User: The target is a VOC family protein from Microbacteriaceae: MSSVPYLFFDGRAREALTFYRGVFGGELELHTLEEFGRSDGSPEAIAHGALSGSVAIFAADEHGAELRMDGLVLALLGAADAVTTAAWFRRLADGGTVTDPLQERPWGDHDGQVMDRFGVRWLLGHSG

The starting nanobody, numbered sequentially along its chain: EVQLVESGGGVVQPGGSLRLSCAASGFTGGILDVYWYRQAAGIERELIASINFVGRTRYVDSVKGRFTISRDNSENTMYLQMNSLRAEDTGLYYCAAIILLILPSGGIRAGAYWGQGTLVTVSS

Structure prediction before any mutation:
Amino acid sequence: MSSVPYLFFDGRAREALTFYRGVFGGELELHTLEEFGRSDGSPEAIAHGALSGSVAIFAADEHGAELRMDGLVLALLGAADAVTTAAWFRRLADGGTVTDPLQERPWGDHDGQVMDRFGVRWLLGHSG
Amino acid sequence: EVQLVESGGGVVQPGGSLRLSCAASGFTGGILDVYWYRQAAGIERELIASINFVGRTRYVDSVKGRFTISRDNSENTMYLQMNSLRAEDTGLYYCAAIILLILPSGGIRAGAYWGQGTLVTVSS
């Protein structure tokens, strides 16, 4: 059992979830403010969005939201095999900043850290 | 199948009260956002109240102070307490919800679901 991050954006939730589907694969479900008759934002803004599959991420748009990850990373440790983990890392790094390259550690495991183009910080790793 | 079923509608005098219920069933998971709508004859459905998963509520001005949206997550039931009812509150009342589903495979999805409505008539 694991927690699921719920990310708040000010208009970028669709862009972010579409990016994460490109990274992790899976299925994307988006529900707009217009669908619910809400008028507290643009009709295309996301009331609730969900990426499901190997990696689950929720997101929504809220006026004035600023996503800040100070003192927080999202960890995917042993979540996939080595080849898949490396592919995820490279894709997350596209438009982002690698803060610690995915590399073998003295104990044999691999891990690395990247901040993606939306400011979300990731720690990815796999054994052997 | 996920279902939302409204109940508690009926005929009431002006100034009276009704409590509408919306029971959610047919899933494993939880209810995120809840919406209540009303539809008067010949008019498009109007969003009147909502509560999100962190408890933030919103109301249209015409019901503010008279209606209260709430939920009981242990019973998967959402409520609309309607006080000081007026003739213009007459209509068909619907609930909708964003529901998080835990699939048998262990996967997690979320979807939007709608009820069929319950009739409220305010007449002297």
């Amino acid at each position: 059992m694991s927690s699921v991050p719920y990310l708040f954006f000010d208009g970028r939730a669709r862009e972010a979830l579409t990016f994460y589907r490109g990274v992790f694969g899976g299925e994307l479900e988006l529900h707009t403010l217009e669908e619910f008759g809400r008028s507290d934002g643009s009709p295309e803004a996301i009331a609730h969005g969900a990426l499901s599959g190997s990696v689950a991420i929720f997101a929504a748009d809220e006026h004035g939201a600023e996503l800040r990850m100070d003192g927080l990373v999202l960890a995917l440790l042993g979540a996939a095999d080595a080849v898949t983990t490396a592919a995820w890392f490279r894709r997350l790094a596209d438009g982002g900043t690698v803060t610690d390259p995915l590399q073998e550690r003295p104990w044999g495991d691999h891990d690395g850290q990247v901040m993606d183009r939306f400011g979300v910080r990731w720690l990815l790793g796999h054994s052997g | 199948e996920v279902q939302l079923v409204e109940s508690g509608g009926g005929v009431v005098q002006p100034g009276g009260s009704l409590r509408l219920s919306c029971a959610a069933s047919g899933f494993t998971g939880g209810i995120l956002d809840v919406y209540w709508y009303r539809q008067a004859a010949g008019i498009e459905r109007e969003l009147i109240a909502s509560i999100n998963f962190v408890g933030r509520t919103r109301y249209v001005d015409s019901v503010k102070g008279r209606f209260t949206i709430s939920r009981d997550n242990s019973e998967n039931t959402m409520y609309l307490q309607m006080n000081s009812l007026r003739a213009e509150d007459t209509g068909l009342y619907y609930c909708a919800a964003i529901i998080l589903l835990i699939l048998p495979s262990g996967g997690i999805r979320a979807g939007a679901y709608w009820g069929q409505g319950t009739l409220v008539t305010v007449s002297s």

Reply: All structures and outcomes here are computed predictions, untested by experiment.

User: If phenylalanine in place of the binder's Tyr35 is the only edit, does binding stay the same?

Reply: No, it is predicted to decrease. In the starting design, which remains the reference, this CDR1 tyrosine rests against the target's Phe36 and Arg38. Phenylalanine lacks only the hydroxyl, suggesting that group matters, but the mutant has no reliable pose to show why.

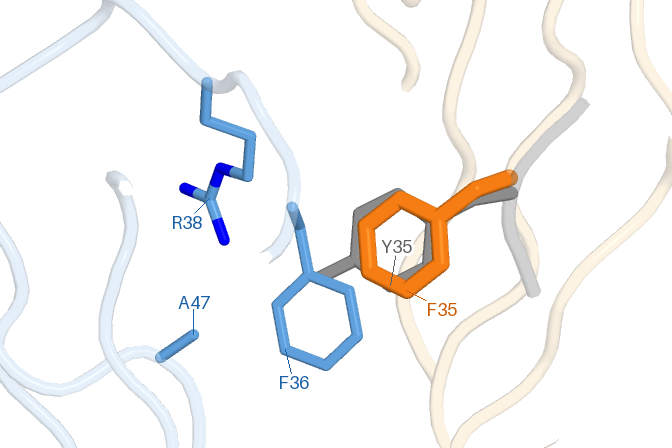
Phenylalanine in place of binder Tyr35, with the old side chain gray, the new one orange, and target Phe36, Arg38 and Ala47 blue. The close-ups each come from a single predicted structure, whose polar contacts are dashed; the description keeps to bonds found in a majority of the models.

User: Can I order histidine in place of the binder's Ile98 without worrying about losing binding?

Reply: No, predicted binding drops. Ile98, in CDR3, lies against the rings of target Phe36 and His48. A polar histidine may suit that spot poorly, though how this mutant sits is uncertain.

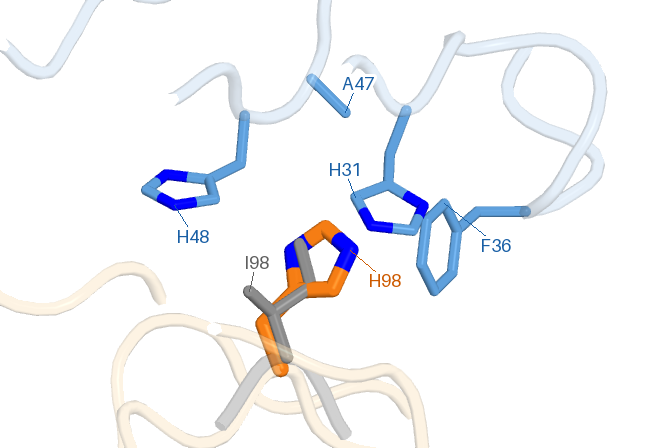
Histidine in place of binder Ile98, with target His31, Phe36 and His48.

User: Does arginine in place of the binder's Tyr35 improve or worsen binding?

Reply: It greatly worsens predicted binding. No dependable pose emerges, but the edit removes a ring from beside target Phe36 and could bring a repelling positive charge near target Arg38.

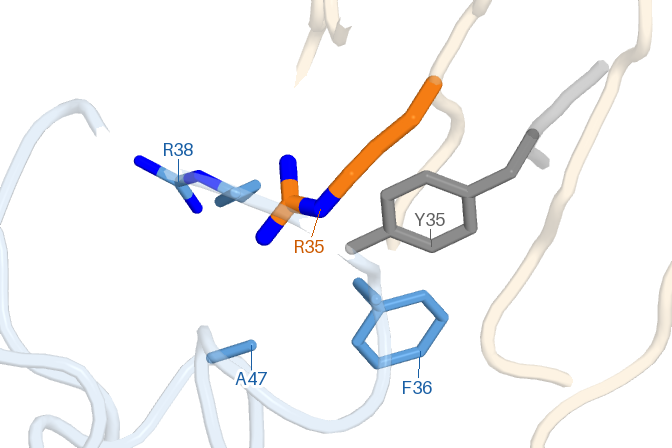
Arginine in place of binder Tyr35, with target Phe36 and Arg38.

User: Is the binder tighter or looser with tyrosine in place of Phe53, asparagine in place of Ala110 and histidine in place of Ala112?

Reply: Much looser, by prediction. In the reference, CDR2's Phe53 meets target Tyr6 and Phe8, while CDR3's Ala110 and Ala112 touch target His48 and Phe36, respectively. The mutant cannot be placed confidently, and no single edit can take the blame.

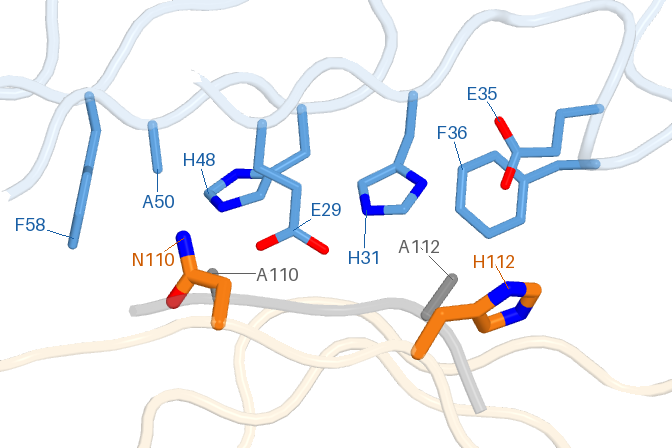
Asparagine and histidine in place of binder Ala110 and Ala112, with target Glu29, Phe36 and His48.

User: With only leucine in place of the binder's Ala110, does binding stay the same?

Reply: Yes, it is predicted to stay about level, so the reference keeps alanine. Leucine retains the contact with target His48, reaches Glu29, Gly49 and Ala50, and makes a backbone hydrogen bond to Glu29. These extra contacts bring no evident gain.

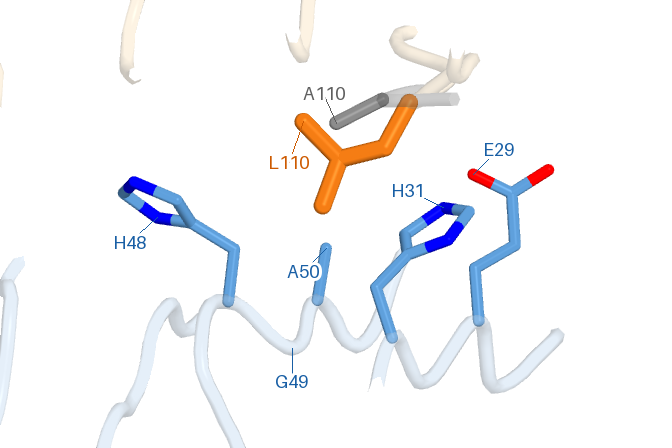
Leucine in place of binder Ala110, with target Glu29, His48, Gly49 and Ala50.

User: Can I use valine in place of the binder's Phe53 without losing binding?

Reply: Yes, binding is expected to improve, and this mutant becomes the reference. Phenylalanine touches target Tyr6 and Phe8, whereas valine touches only Tyr6. A smaller hydrophobic group may fit more comfortably beside those rings, but the contacts alone don't explain the gain.

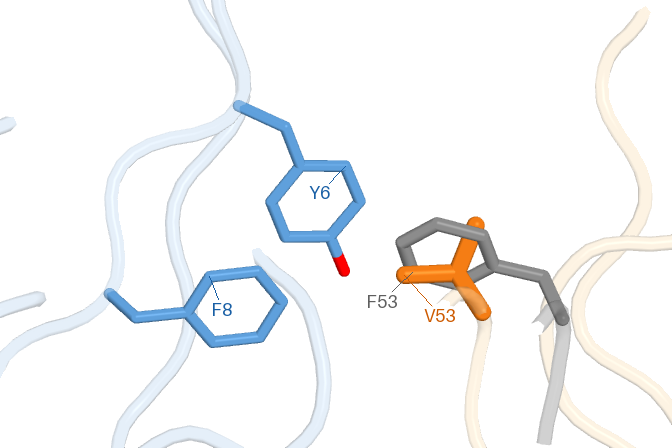
Valine in place of binder Phe53, with target Tyr6 and Phe8.

User: Does histidine in place of the binder's Ala110 help or hurt?

Reply: Neither; the prediction looks neutral, and the reference stands. Its alanine now only grazes target Glu29, His31 and His48. Histidine makes a backbone hydrogen bond to Glu29, hydrogen bonds to His48 and reaches target Ala50 and Phe58. The cost of burying a polar group may offset those additions.

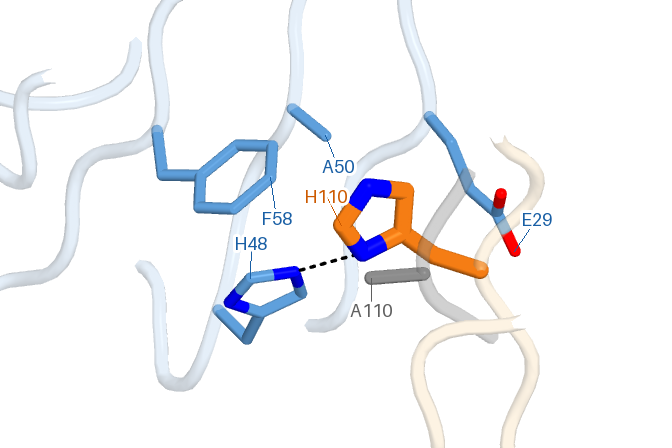
Histidine in place of binder Ala110, with target Glu29, His48, Ala50 and Phe58.

User: Relative to the reference, is a binder with tyrosine in place of Val54 tighter or looser?

Reply: Far looser, as modelled. This CDR2 valine sits against target Phe8. Tyrosine may be too bulky there, though there is no trustworthy pose to confirm it.

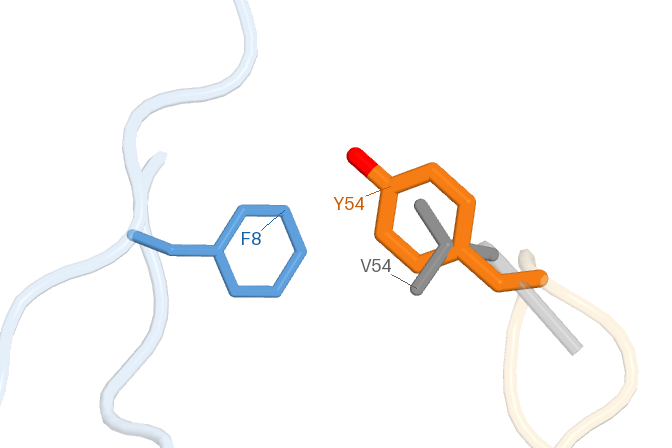
Tyrosine in place of binder Val54, with target Phe8.

User: If proline in place of the binder's Ile98 is the sole difference, is binding unchanged?

Reply: No, predicted binding falls sharply. Both residues touch target Phe36 and His48, so the contacts don't account for it. Proline restricts the backbone and lacks an amide hydrogen, which may disturb CDR3.

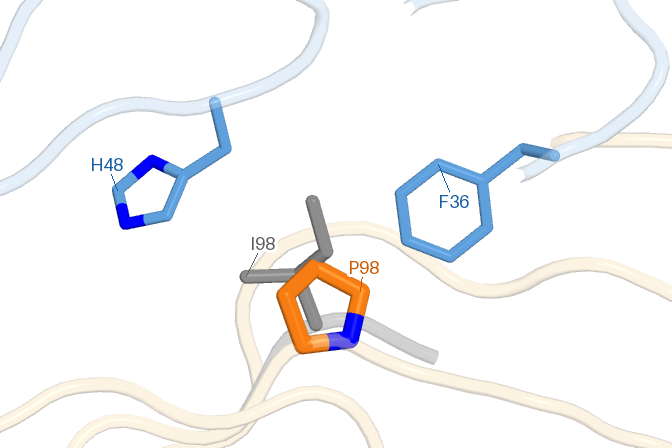
Proline in place of binder Ile98, with target Phe36 and His48.

User: Can I safely order a binder with phenylalanine in place of Leu32, lysine in place of Arg109 and histidine in place of Ala110?

Reply: Yes, predicted binding improves, and all three edits enter the reference. In CDR1, Leu32 touches only target His48, while phenylalanine also reaches Tyr6 and Phe58. In CDR3, Arg109 has a salt bridge to target Glu27 and a hydrogen bond to Ser52, whereas lysine merely brushes target Glu29. His110 turns alanine's faint contacts with target Glu29, His31 and His48 into hydrogen bonds. Since histidine alone looks neutral, the added aromatic packing is a plausible contributor, but no mutant isolates it.

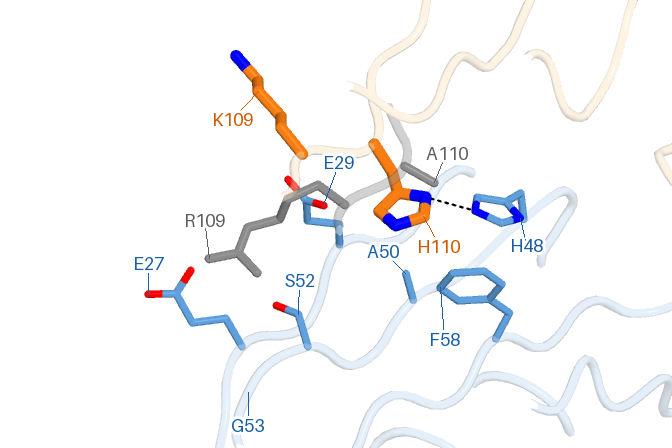
Histidine and lysine in place of binder Ala110 and Arg109, with target Glu27, Glu29, His48 and Ser52.

User: Does asparagine in place of the binder's His110 improve or worsen binding?

Reply: It improves computed binding, making this the reference. Asparagine gives up histidine's contact with target Phe58, but keeps the backbone hydrogen bonds to target Glu29 and His31 and the hydrogen bond to His48, and adds another to Glu29. Binder Ile108 also gains contact with target Met1 and Ser52. The compact amide probably matches this polar patch better.

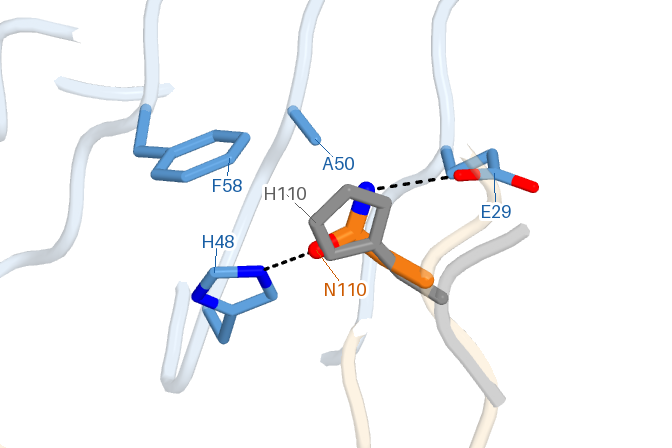
Asparagine in place of binder His110, with target Glu29, His48, Ala50 and Phe58.

User: Is the binder tighter or looser with aspartate in place of Asn52?

Reply: Looser, according to the prediction. This CDR2 asparagine hydrogen bonds to target Glu62. Aspartate is similar in shape but puts a negative charge beside that glutamate, probably repelling it. Binder Asn110 also loses a hydrogen bond to target Glu29.

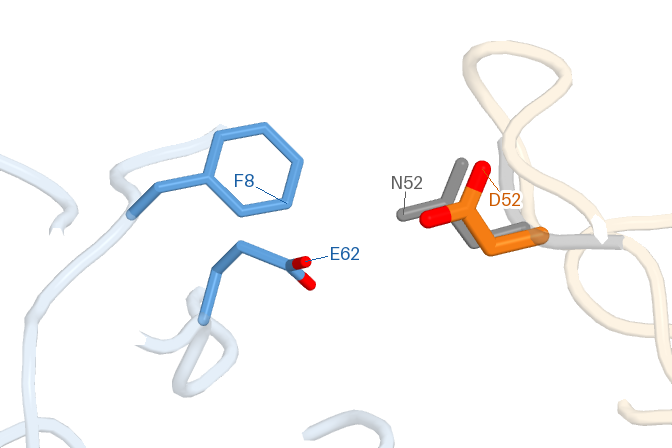
Aspartate in place of binder Asn52, with target Phe8 and Glu62.

User: Does binding hold steady if the binder has arginine in place of Phe32, tryptophan in place of Leu100 and glycine in place of Lys109?

Reply: No, it is predicted to drop steeply, and the binder docks differently. Position 32 leaves target Tyr6, His48 and Phe58; the arginine instead touches target Phe8, hydrogen bonds to Asp61's backbone and nears the like-charged Arg38. In CDR3, Trp100 lies against target Tyr6 and Phe8, where leucine skims Met1 and Phe58, and position 109 trades a faint contact with target Glu29 for one with Phe36. The edits' effects cannot be separated.

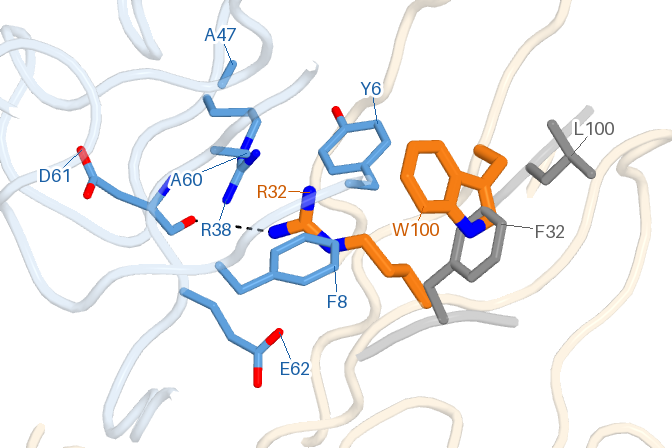
Arginine and tryptophan in place of binder Phe32 and Leu100, with the old binder laid onto the new pose beside target Tyr6, Phe8, Arg38 and Asp61.

User: Can I order proline in place of the binder's Asn110 without risking binding?

Reply: No, a large loss is expected. Proline keeps only the contact with target Ala50, and all of asparagine's hydrogen bonds to target Glu29, His31 and His48 disappear. Having neither a backbone amide hydrogen nor a polar side chain likely explains this.

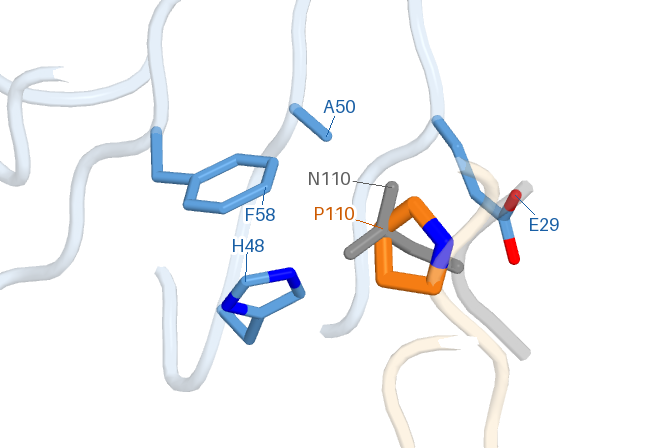
Proline in place of binder Asn110, with target Glu29, His48 and Ala50.

User: Is the binder better or worse with tyrosine in place of both Phe32 and Ile98, plus glutamine in place of Ala112?

Reply: Predicted binding is far worse. Together, the original residues contact target Tyr6, His31, Phe36, His48 and Phe58. Larger, more polar replacements may crowd these rings, but the mutant's placement is unresolved, as is each edit's share.

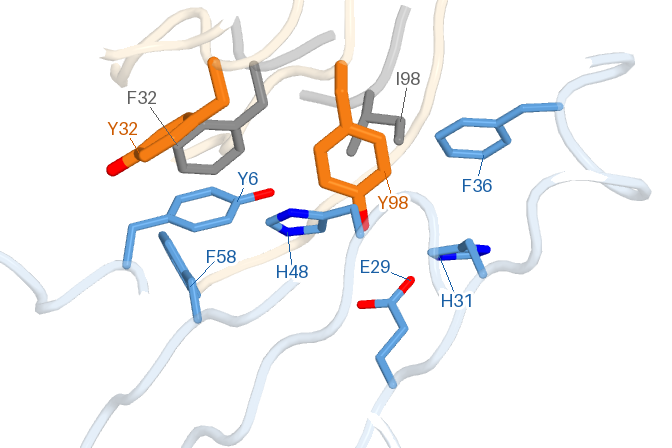
Tyrosines in place of binder Ile98 and Phe32, with target Tyr6, His31, Phe36, His48 and Phe58.

User: Against the present reference, does phenylalanine in place of Tyr35 make the binder tighter or looser?

Reply: Looser again in the prediction, this time with a pose to inspect. Tyrosine touches target Phe36 and Arg38 and hydrogen bonds to the latter. Phenylalanine keeps only Phe36, supporting a role for the hydroxyl. Binder Asn110 also loses its backbone hydrogen bond to target His31.

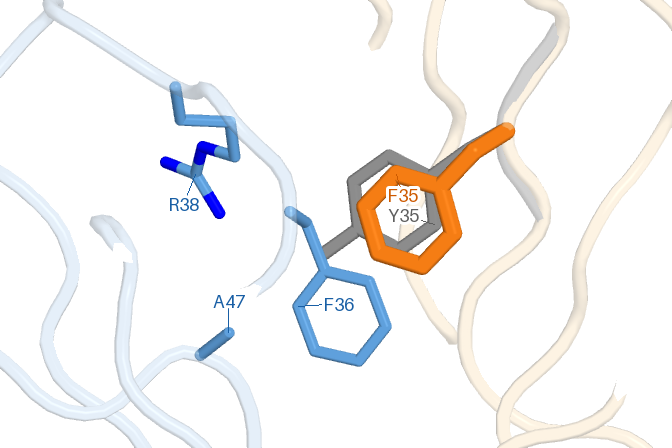
Phenylalanine in place of binder Tyr35, with target Phe36, Arg38 and Ala47.

User: If leucine in place of the binder's Ala112 is the only edit, does binding remain the same?

Reply: No, modelled binding decreases greatly. Both side chains touch target Phe36, but with leucine, binder Ile108 loses target Met1 and Ser52, and binder Asn110 loses a hydrogen bond to target Glu29. The extra bulk may push CDR3 out of position.

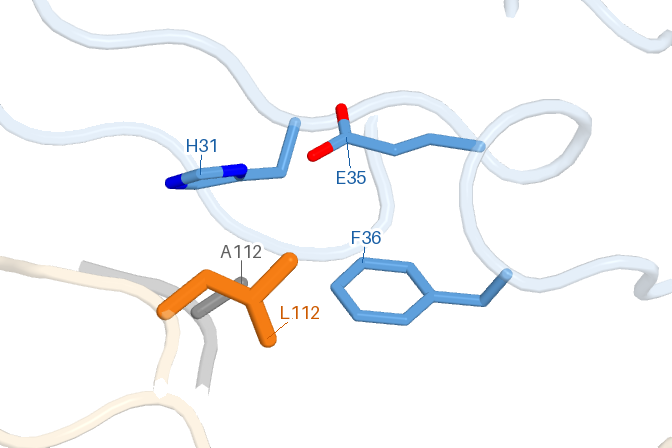
Leucine in place of binder Ala112, with target His31, Glu35 and Phe36.

User: Which design comes out best overall?

Reply: The last reference, which is predicted to bind far better than the start and has a confidently modelled interface. It carries phenylalanine in place of Leu32, valine in place of Phe53, lysine in place of Arg109 and asparagine in place of Ala110.

Its sequence is: EVQLVESGGGVVQPGGSLRLSCAASGFTGGIFDVYWYRQAAGIERELIASINVVGRTRYVDSVKGRFTISRDNSENTMYLQMNSLRAEDTGLYYCAAIILLILPSGGIKNGAYWGQGTLVTVSS

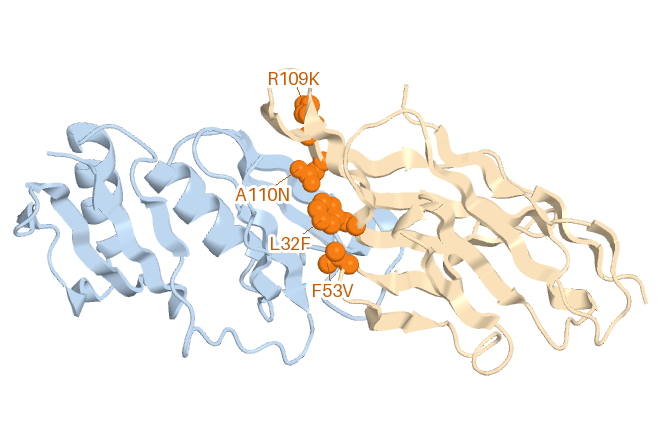
The final complex, with the target pale blue, the binder pale orange and side chains that differ from the start as orange spheres.

User: What does this target want from a binder?

Reply: The predictions favor modestly sized hydrophobic side chains against the target's rings: binder Val53 on Tyr6, Val54 on Phe8, Ile98 on Phe36 and His48, and a small Ala112 on Phe36. An aromatic at binder position 32 spans target Tyr6, His48 and Phe58, though its benefit is seen only alongside other edits.

They also favor neutral hydrogen bonding groups: binder Tyr35 for target Arg38, Asn52 for Glu62, and Asn110 for Glu29, His31 and His48. Unedited binder residues complete the modelled interface, including framework Tyr37 and Trp114 on target Phe36, Ile108 on target Phe58, and Arg56 and Arg58 in salt bridges with target Glu62 and Asp40.

The predictions argue against proline at binder positions 98 and 110, histidine at 98, added bulk at 54 and 112, a negative charge at 52, and phenylalanine or arginine at 35. They do not reward extra contacts as such, so fit and matching chemistry appear to be the better guide.